# Refining a minibinder against a bacterial nuclease domain

The binder covers a patch of short helical stretches and loops, where exposed hydrophobic side chains lie among charged ones and open backbone groups. This surface belongs to a bacterial Phage-Barnase-EndoU-ColicinE5/D-RelE like nuclease 3 domain-containing protein. All structures and binding outcomes here are computed predictions, and none has been measured.

Target sequence: MAYPALLQLNDLDAYRQHFEATYCQGPIATFDGIAVRFRKSDFDHCCFESSRRNKIKDSFSPKRAERLDWIKTALQDPDSDRFIGWDGKRKRYDNNRRVTLVVSNYVVVIALTSRKTARFITAYVADTPRSLEKIKASPKWT

Starting binder, 78 residues: SEAEEEARRERQFRVARIQLQYIEYLARKARSRREAREVLAYARRQYRAYMRNLPDLTPEQRARLEAIYRRIERLLSQ

Structure prediction before any mutation:
């Protein structure tokens, strides 16, 4: 599946407007029919990361922002690898809710809210081979 | 090449501008003196880093970043 070109927008409002128009007008269905919901506040997870241990998403991440369109593509990619999600905050697996989708080194995390619905959690480029190996060692989600 | 250097400079400016614009957004949302002080400290830290680490910005680009930073200062100087 071909992934979109990296998105180069001029300012903050352009990225925010693009995110809201793309993701906040209704759910995005995965290739196998799970409806994934996005909140407007998820913009921070899509374009920013924490600068310090404060956990507040306050540092602009060009790598995340330029891949805004990749989230939808990854959700709709039948060749994505899907794993039972690791809860980084609790440092344990969340067998009941979280699913981690991986394509190459691109990662999307969603949380199931029913058998056919989910909430977007985060998306990022895995920046170390070790972090990607840990995800891929998780049990497959099917 | 000169075109590659200009493209790198423009990207560095755009990233810095977006970062300062987001801090300005946080400044407008600040609800307490403590939050205002934290946002201002963060803005100052980022602005100083850009001025130090991005010496190739044009005078116009530097002025535009400074204008955003000074707006943040004015918002939070109360």

The binder's first helix lies across the target's Gln8 to Arg16 segment and its loop around Asp58 and Phe60, which the second helix also touches. Each mutant is made from the working design, the best binder so far, and compared with it. Substitutions are always in the binder.

## Mutant 1

With Gln19 to Leu and Gln21 to Thr, both in the first helix, the binder is predicted to fall far short of the working design. No reliable complex emerges. Gln19 hydrogen bonds to the backbone of target Asp58 and Phe60, and Gln21 to that of target Leu12. Leucine's side chain cannot form such bonds, and threonine is probably too short.

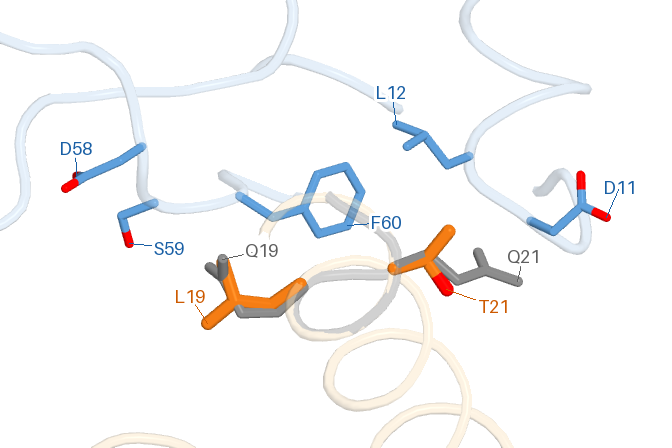
Gln19 to Leu and Gln21 to Thr near target Leu12, Asp58 and Phe60, with old side chains gray, new ones orange and target residues blue. Each close-up shows one of several predicted models, with close polar atoms joined by dashes; some don't hold up in repeat predictions, and the text doesn't count them.

## Mutant 2

Arg11 to Glu and Gln21 to Asn, in the first helix, greatly weaken predicted binding and leave the binder's placement uncertain. Arg11 has no stable contact to lose, though reversing its charge could matter. Asparagine keeps glutamine's amide but is one carbon shorter, so it may not reach the backbone of target Leu12.

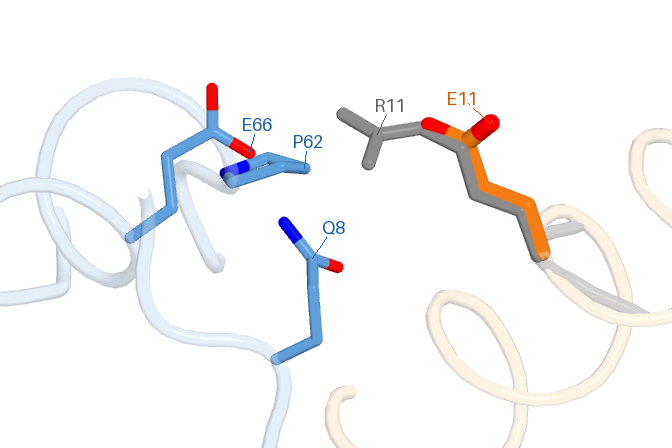
Arg11 to Glu, with target Gln8, Pro62 and Glu66.

## Mutant 3

For Tyr25 to Glu and Leu26 to Arg, further along the first helix, the predicted change in binding is a large increase. Tyr25 only grazes target Arg16, whereas Glu25 forms a salt bridge with it and packs against target Leu12, despite the like charge of target Asp13 nearby. Arg26, like the leucine before it, just brushes target Asp58, but adds positive charge near that acid. Either substitution may contribute, and both enter the working design.

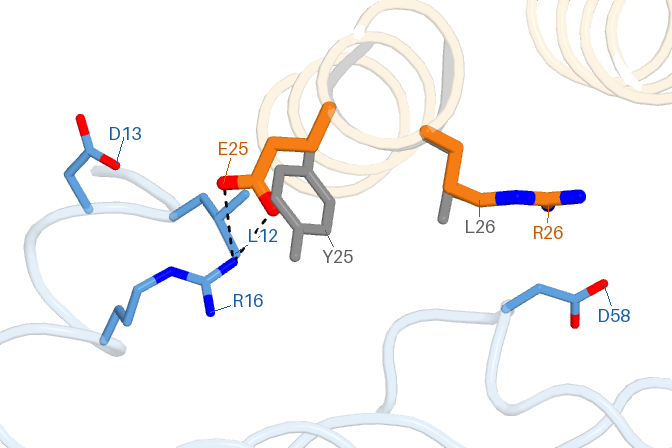
Tyr25 to Glu and Leu26 to Arg, with target Leu12, Asp13, Arg16 and Asp58.

## Mutant 4

After Arg11 to Lys and Val15 to Leu in the first helix, predicted affinity is much diminished. Neither residue at position 11 holds a contact, and Leu15 rests on target Phe60 and Pro62 just as valine does. The larger leucine may fit less comfortably, but the contacts do not explain the loss.

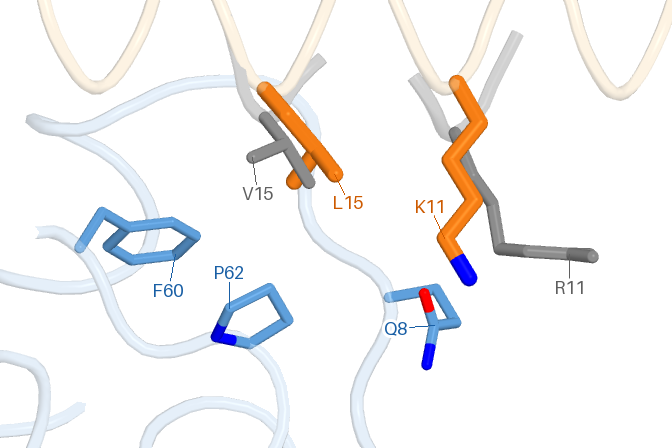
Val15 to Leu and Arg11 to Lys, with target Gln8, Phe60 and Pro62.

## Mutant 5

The binder with Arg11 to Asn in the first helix and Tyr42 to Phe in the second roughly matches the working design in predicted binding. Phe42 gives up tyrosine's hydrogen bond to the backbone of target Asp58 but still packs against that residue, so the hydroxyl looks dispensable. Asn11 skims target Gln8, and binder Arg14 gains a hydrogen bond to target Tyr15. Neither substitution is kept.

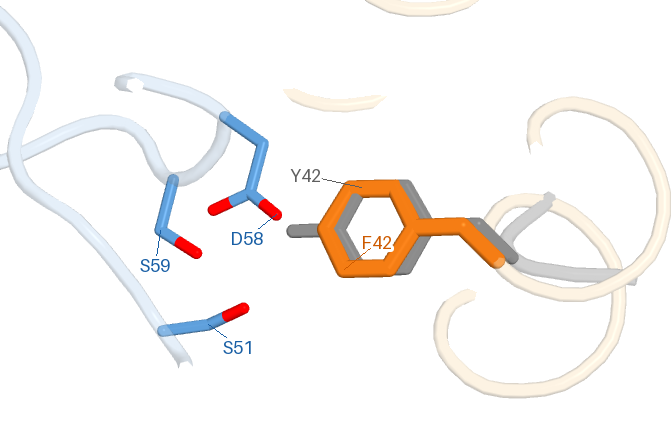
Tyr42 to Phe, with target Ser51, Asp58 and Ser59.

## Mutant 6

Glu25 to Gln in the first helix and Arg45 to Val in the second weaken predicted binding. Gln25 still packs on target Leu12, but its neutral amide replaces the salt bridge to target Arg16 with a hydrogen bond. That may cost more than is gained by easing repulsion from target Asp13. Position 45 has no steady contact either way, though an indirect effect is possible.

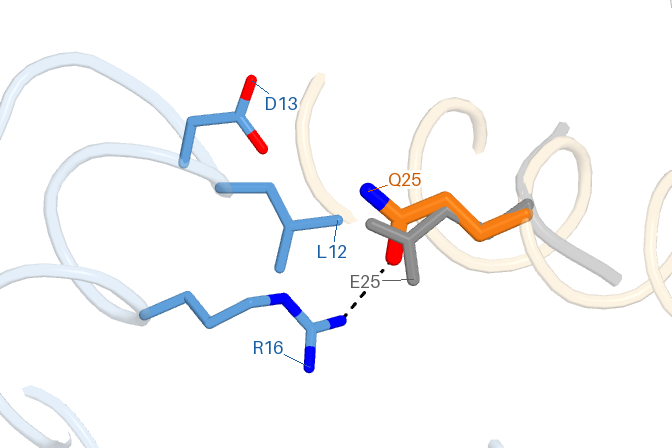
Glu25 to Gln, with target Leu12, Asp13 and Arg16.

## Mutant 7

With Ile18 to Leu and Gln21 to Asp, mid-way along the first helix, the prediction is a large decrease in binding. Ile18 nestles among target Asp11, Leu12, Tyr15 and Phe60. Leu18 keeps Asp11 and Tyr15 but trades the other two for Pro62, while Asp21 loses hold of target Leu12.

The binder shifts. Its Arg11 finds a salt bridge with target Glu66, but its Arg14, Val15 and Gln19 each lose a contact. Side-chain shape appears to matter here, although the new acid could also drive the shift.

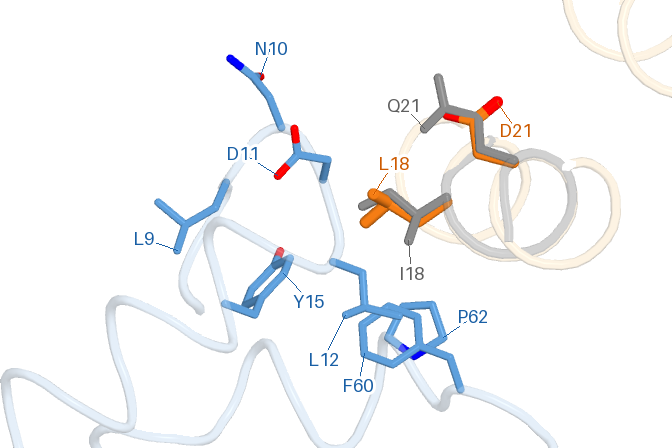
Ile18 to Leu and Gln21 to Asp, with target Asp11, Leu12, Tyr15, Phe60 and Pro62.

## Mutant 8

Arg14 to Phe and Gln19 to Arg, in the first helix, sharply reduce predicted affinity, and the model cannot place the binder with confidence. Arg14 lies against target Asn10, a polar neighbor that may suit a rigid aromatic ring poorly. Arginine at 19 can donate hydrogen bonds, but may be too long to reproduce glutamine's fit to the target loop.

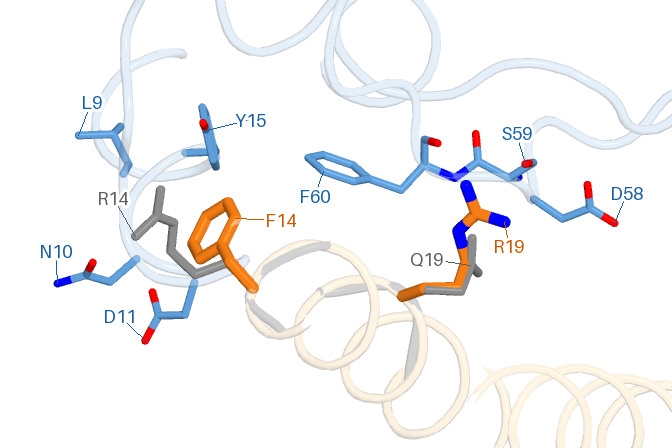
Arg14 to Phe and Gln19 to Arg, with target Asn10, Asp58 and Phe60.

## Mutant 9

The binder with Arg14 to Gln and Ile18 to Val, a turn apart in the first helix, is predicted to bind far less well than the working design. Its position is unresolved. Both side chains shrink: valine may underfill the space between target Leu12, Tyr15 and Phe60, while glutamine offers less reach and no charge beside target Asn10.

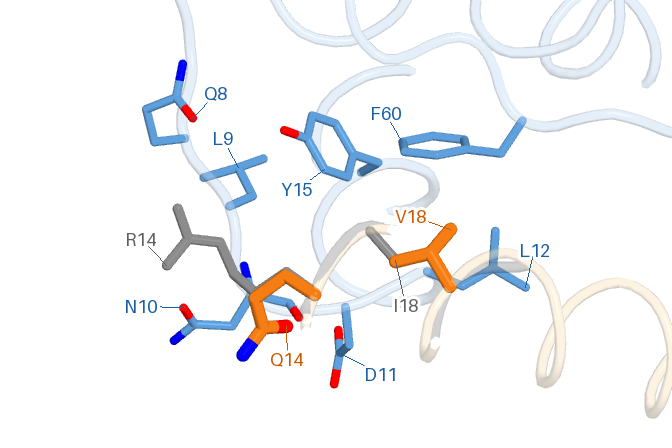
Ile18 to Val and Arg14 to Gln, with target Asn10, Leu12, Tyr15 and Phe60.

## Mutant 10

Glu25 to Trp in the first helix and Arg45 to Tyr in the second leave predicted binding much weaker, with no dependable docking. Tryptophan cannot form the salt bridge to target Arg16, and its bulk may crowd target Leu12. Arg45 has no stable contact, so its share is unclear.

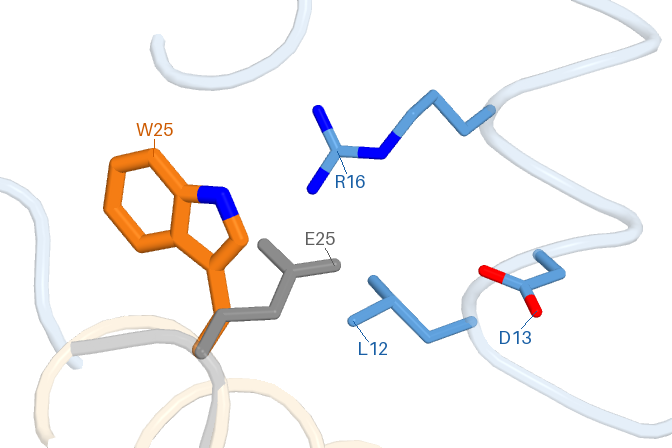
Glu25 to Trp, with target Leu12, Asp13 and Arg16.

## Mutant 11

For Gln21 to Met and Tyr22 to Gln, neighbors in the first helix, the model predicts a steep drop in binding and settles on no clear arrangement. Tyr22 packs against target Leu12, Asp44, Phe48 and Asp58, and hydrogen bonds to Asp44 and the Lys57 backbone. Glutamine probably cannot replace that broad ring, and methionine lacks the amide with which Gln21 holds the target backbone.

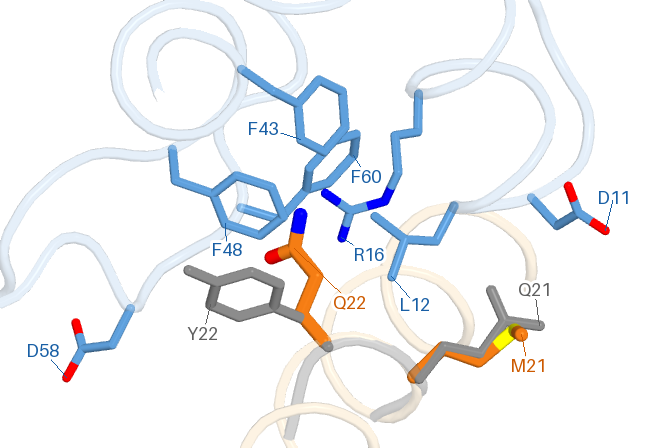
Tyr22 to Gln and Gln21 to Met, with target Leu12, Phe48 and Asp58.

## Mutant 12

After Gln21 to Leu and Glu25 to Trp in the first helix, predicted affinity falls far below the working design's. No trustworthy complex forms. Hydrophobic side chains might seem suited to target Leu12, but these remove the means both to hydrogen bond with its backbone and to pair with target Arg16.

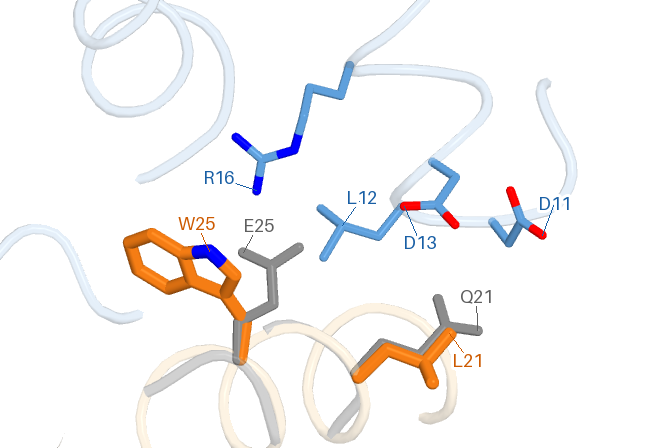
Glu25 to Trp and Gln21 to Leu, with target Leu12, Asp13 and Arg16.

## Mutant 13

The binder with Gln21 to Tyr and Arg26 to Met, in the first helix, is predicted to underperform the working design badly, and its placement is doubtful. Tyrosine's hydroxyl sits on a long, rigid ring, probably misplaced for the backbone of target Leu12. Methionine removes the positive charge near target Asp58.

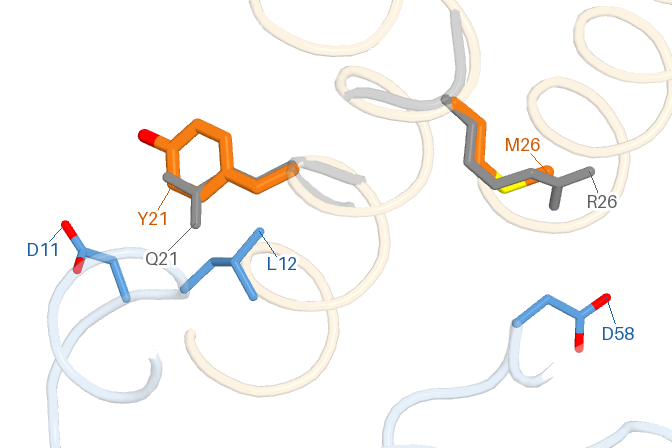
Arg26 to Met and Gln21 to Tyr, with target Asp11, Leu12 and Asp58.

## Mutant 14

Tyr22 to His and Arg26 to Leu, in the first helix, greatly weaken predicted binding. His22 keeps target Phe48, Asp58 and the Lys57 backbone but loses Leu12 and Asp44, while Leu26 packs on Asp58. Binder Gln21 also lets go of target Leu12, and binder Ile18 of target Tyr15. New polar contacts from binder Arg11 and Arg17 apparently cannot offset this loosened center.

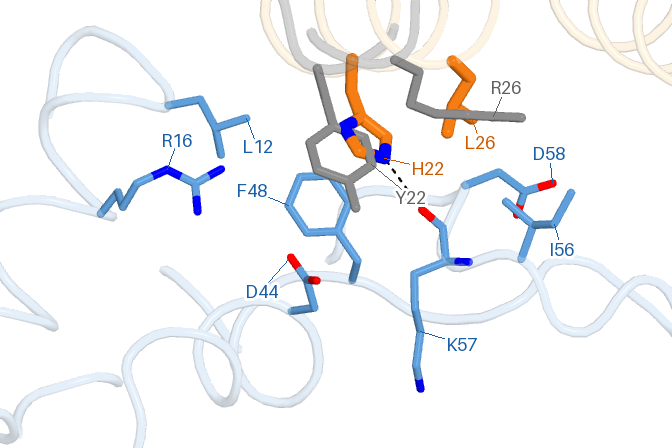
Tyr22 to His and Arg26 to Leu, with target Leu12, Asp44, Phe48, Lys57 and Asp58.

## Mutant 15

With Arg17 to Gly and Ile18 to His in the first helix, the predicted change is a large decrease in binding, and no convincing complex remains. Glycine removes the side chain that hydrogen bonds to the backbone of target Asn10, and it tends to destabilize helices. Histidine brings a polar ring into isoleucine's largely hydrophobic seat.

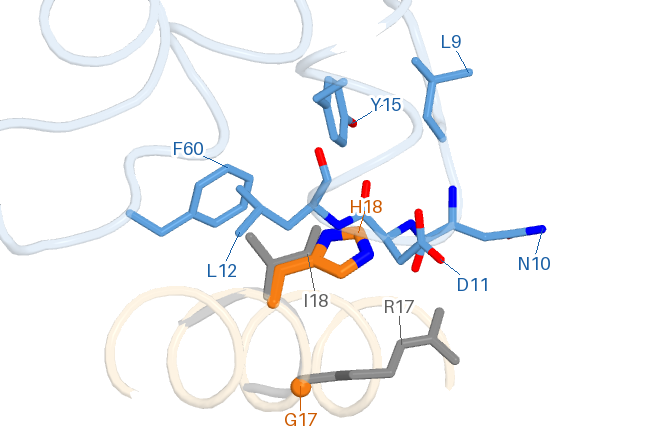
Ile18 to His and Arg17 to Gly, with target Asn10, Leu12, Tyr15 and Phe60.

## Mutant 16

Arg17 to Lys in the first helix and Tyr42 to Phe in the second improve predicted affinity. Lys17 keeps the hydrogen bond to the backbone of target Asn10 and adds packing against target Asp11, whose charge complements it. Phe42 again stays on target Asp58 without a hydrogen bond. Mutant 5 carried Phe42 without a gain, which points toward Lys17 but does not isolate it. Both join the working design.

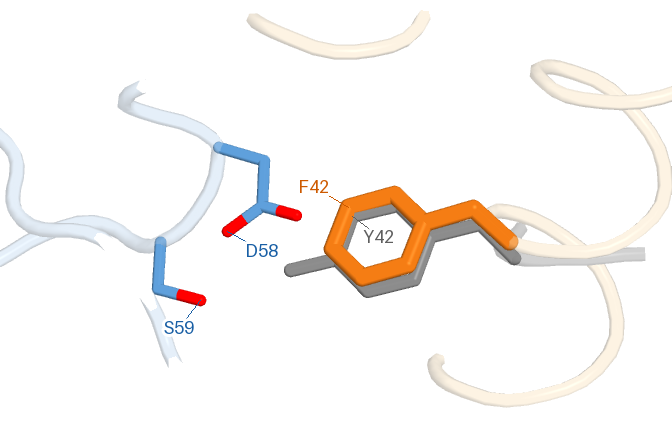
Tyr42 to Phe, with target Asp58 and Ser59.

## Mutant 17

The binder with Glu38 to Asp in the second helix and Leu75 to Ile in the third is predicted to bind about as well as the working design. Both substitutions are conservative, and neither position contacts the target steadily before or after. They are not carried forward.

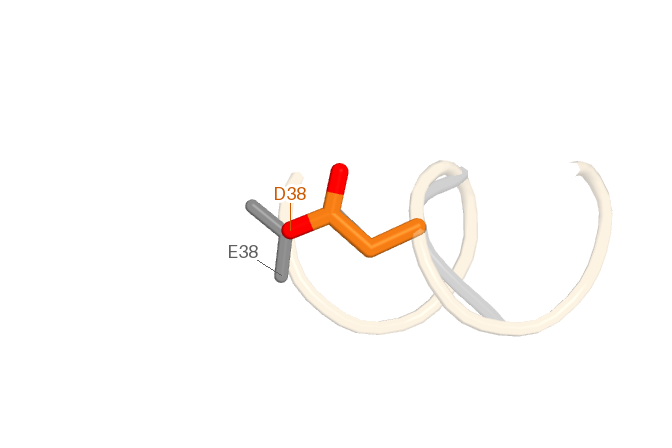
Glu38 to Asp, with no target residue close enough to be drawn.

## Mutant 18

Tyr22 to His and Glu25 to Tyr, in the first helix, leave predicted binding essentially unchanged. His22 loses target Lys57 and Asp58 but, unlike in mutant 14, keeps Leu12 and the hydrogen bond to Asp44, along with Phe48. Tyr25 only grazes target Arg16, so the salt bridge is not essential in this setting. The contacts do not show what compensates, though the retained Arg26 may help. The working design stands.

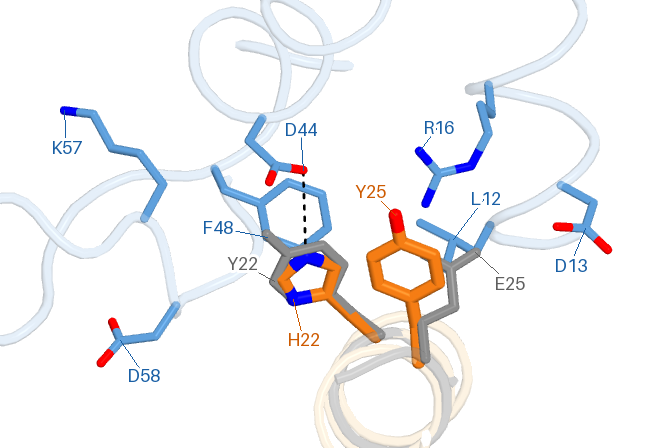
Tyr22 to His and Glu25 to Tyr, with target Leu12, Arg16, Asp44 and Phe48.

## What the target wants from a binder

The best design overall is mutant 16, carrying Arg17 to Lys, Tyr25 to Glu, Leu26 to Arg and Tyr42 to Phe. Its interface is modelled with confidence, and it is predicted to bind far better than the starting binder.

Final sequence: SEAEEEARRERQFRVAKIQLQYIEERARKARSRREAREVLAFARRQYRAYMRNLPDLTPEQRARLEAIYRRIERLLSQ

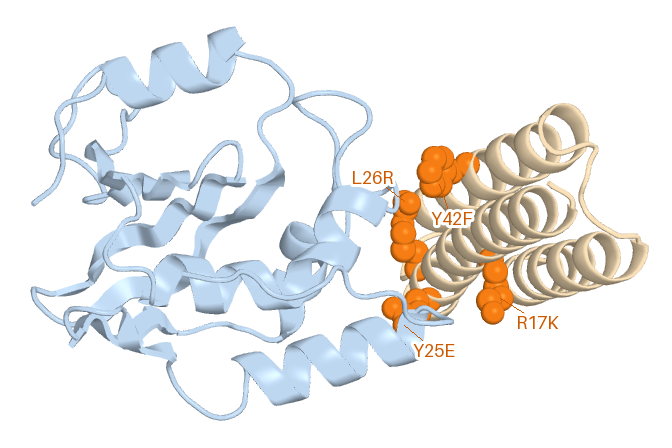
The final complex, with the target pale blue, the binder pale orange and the side chains that differ from the start as orange spheres.

The predictions favor a first helix with closely fitted hydrophobic residues: Val15 on target Phe60 and Pro62, and Ile18 among target Leu12, Tyr15 and Phe60. Position 22 prefers a ring that can hydrogen bond to target Asp44, either tyrosine or, in one setting, histidine. Glutamines at 19 and 21 reach the target backbone, and every mutant replacing either fares far worse.

Around this center, the predictions favor Arg14 by target Gln8 and Asn10, Lys17 by target Asp11, and Arg26 near target Asp58. Glu25 pairs well with target Arg16, although tyrosine can be tolerated there. At position 42, a ring against target Asp58 appears sufficient without a hydroxyl.

Since substitutions came in pairs, individual preferences remain inferences. The predictions argue against reshaping positions 15 and 18, even conservatively, against tryptophan at 25, and against trading the backbone-binding glutamines for shorter, bulkier or more hydrophobic side chains.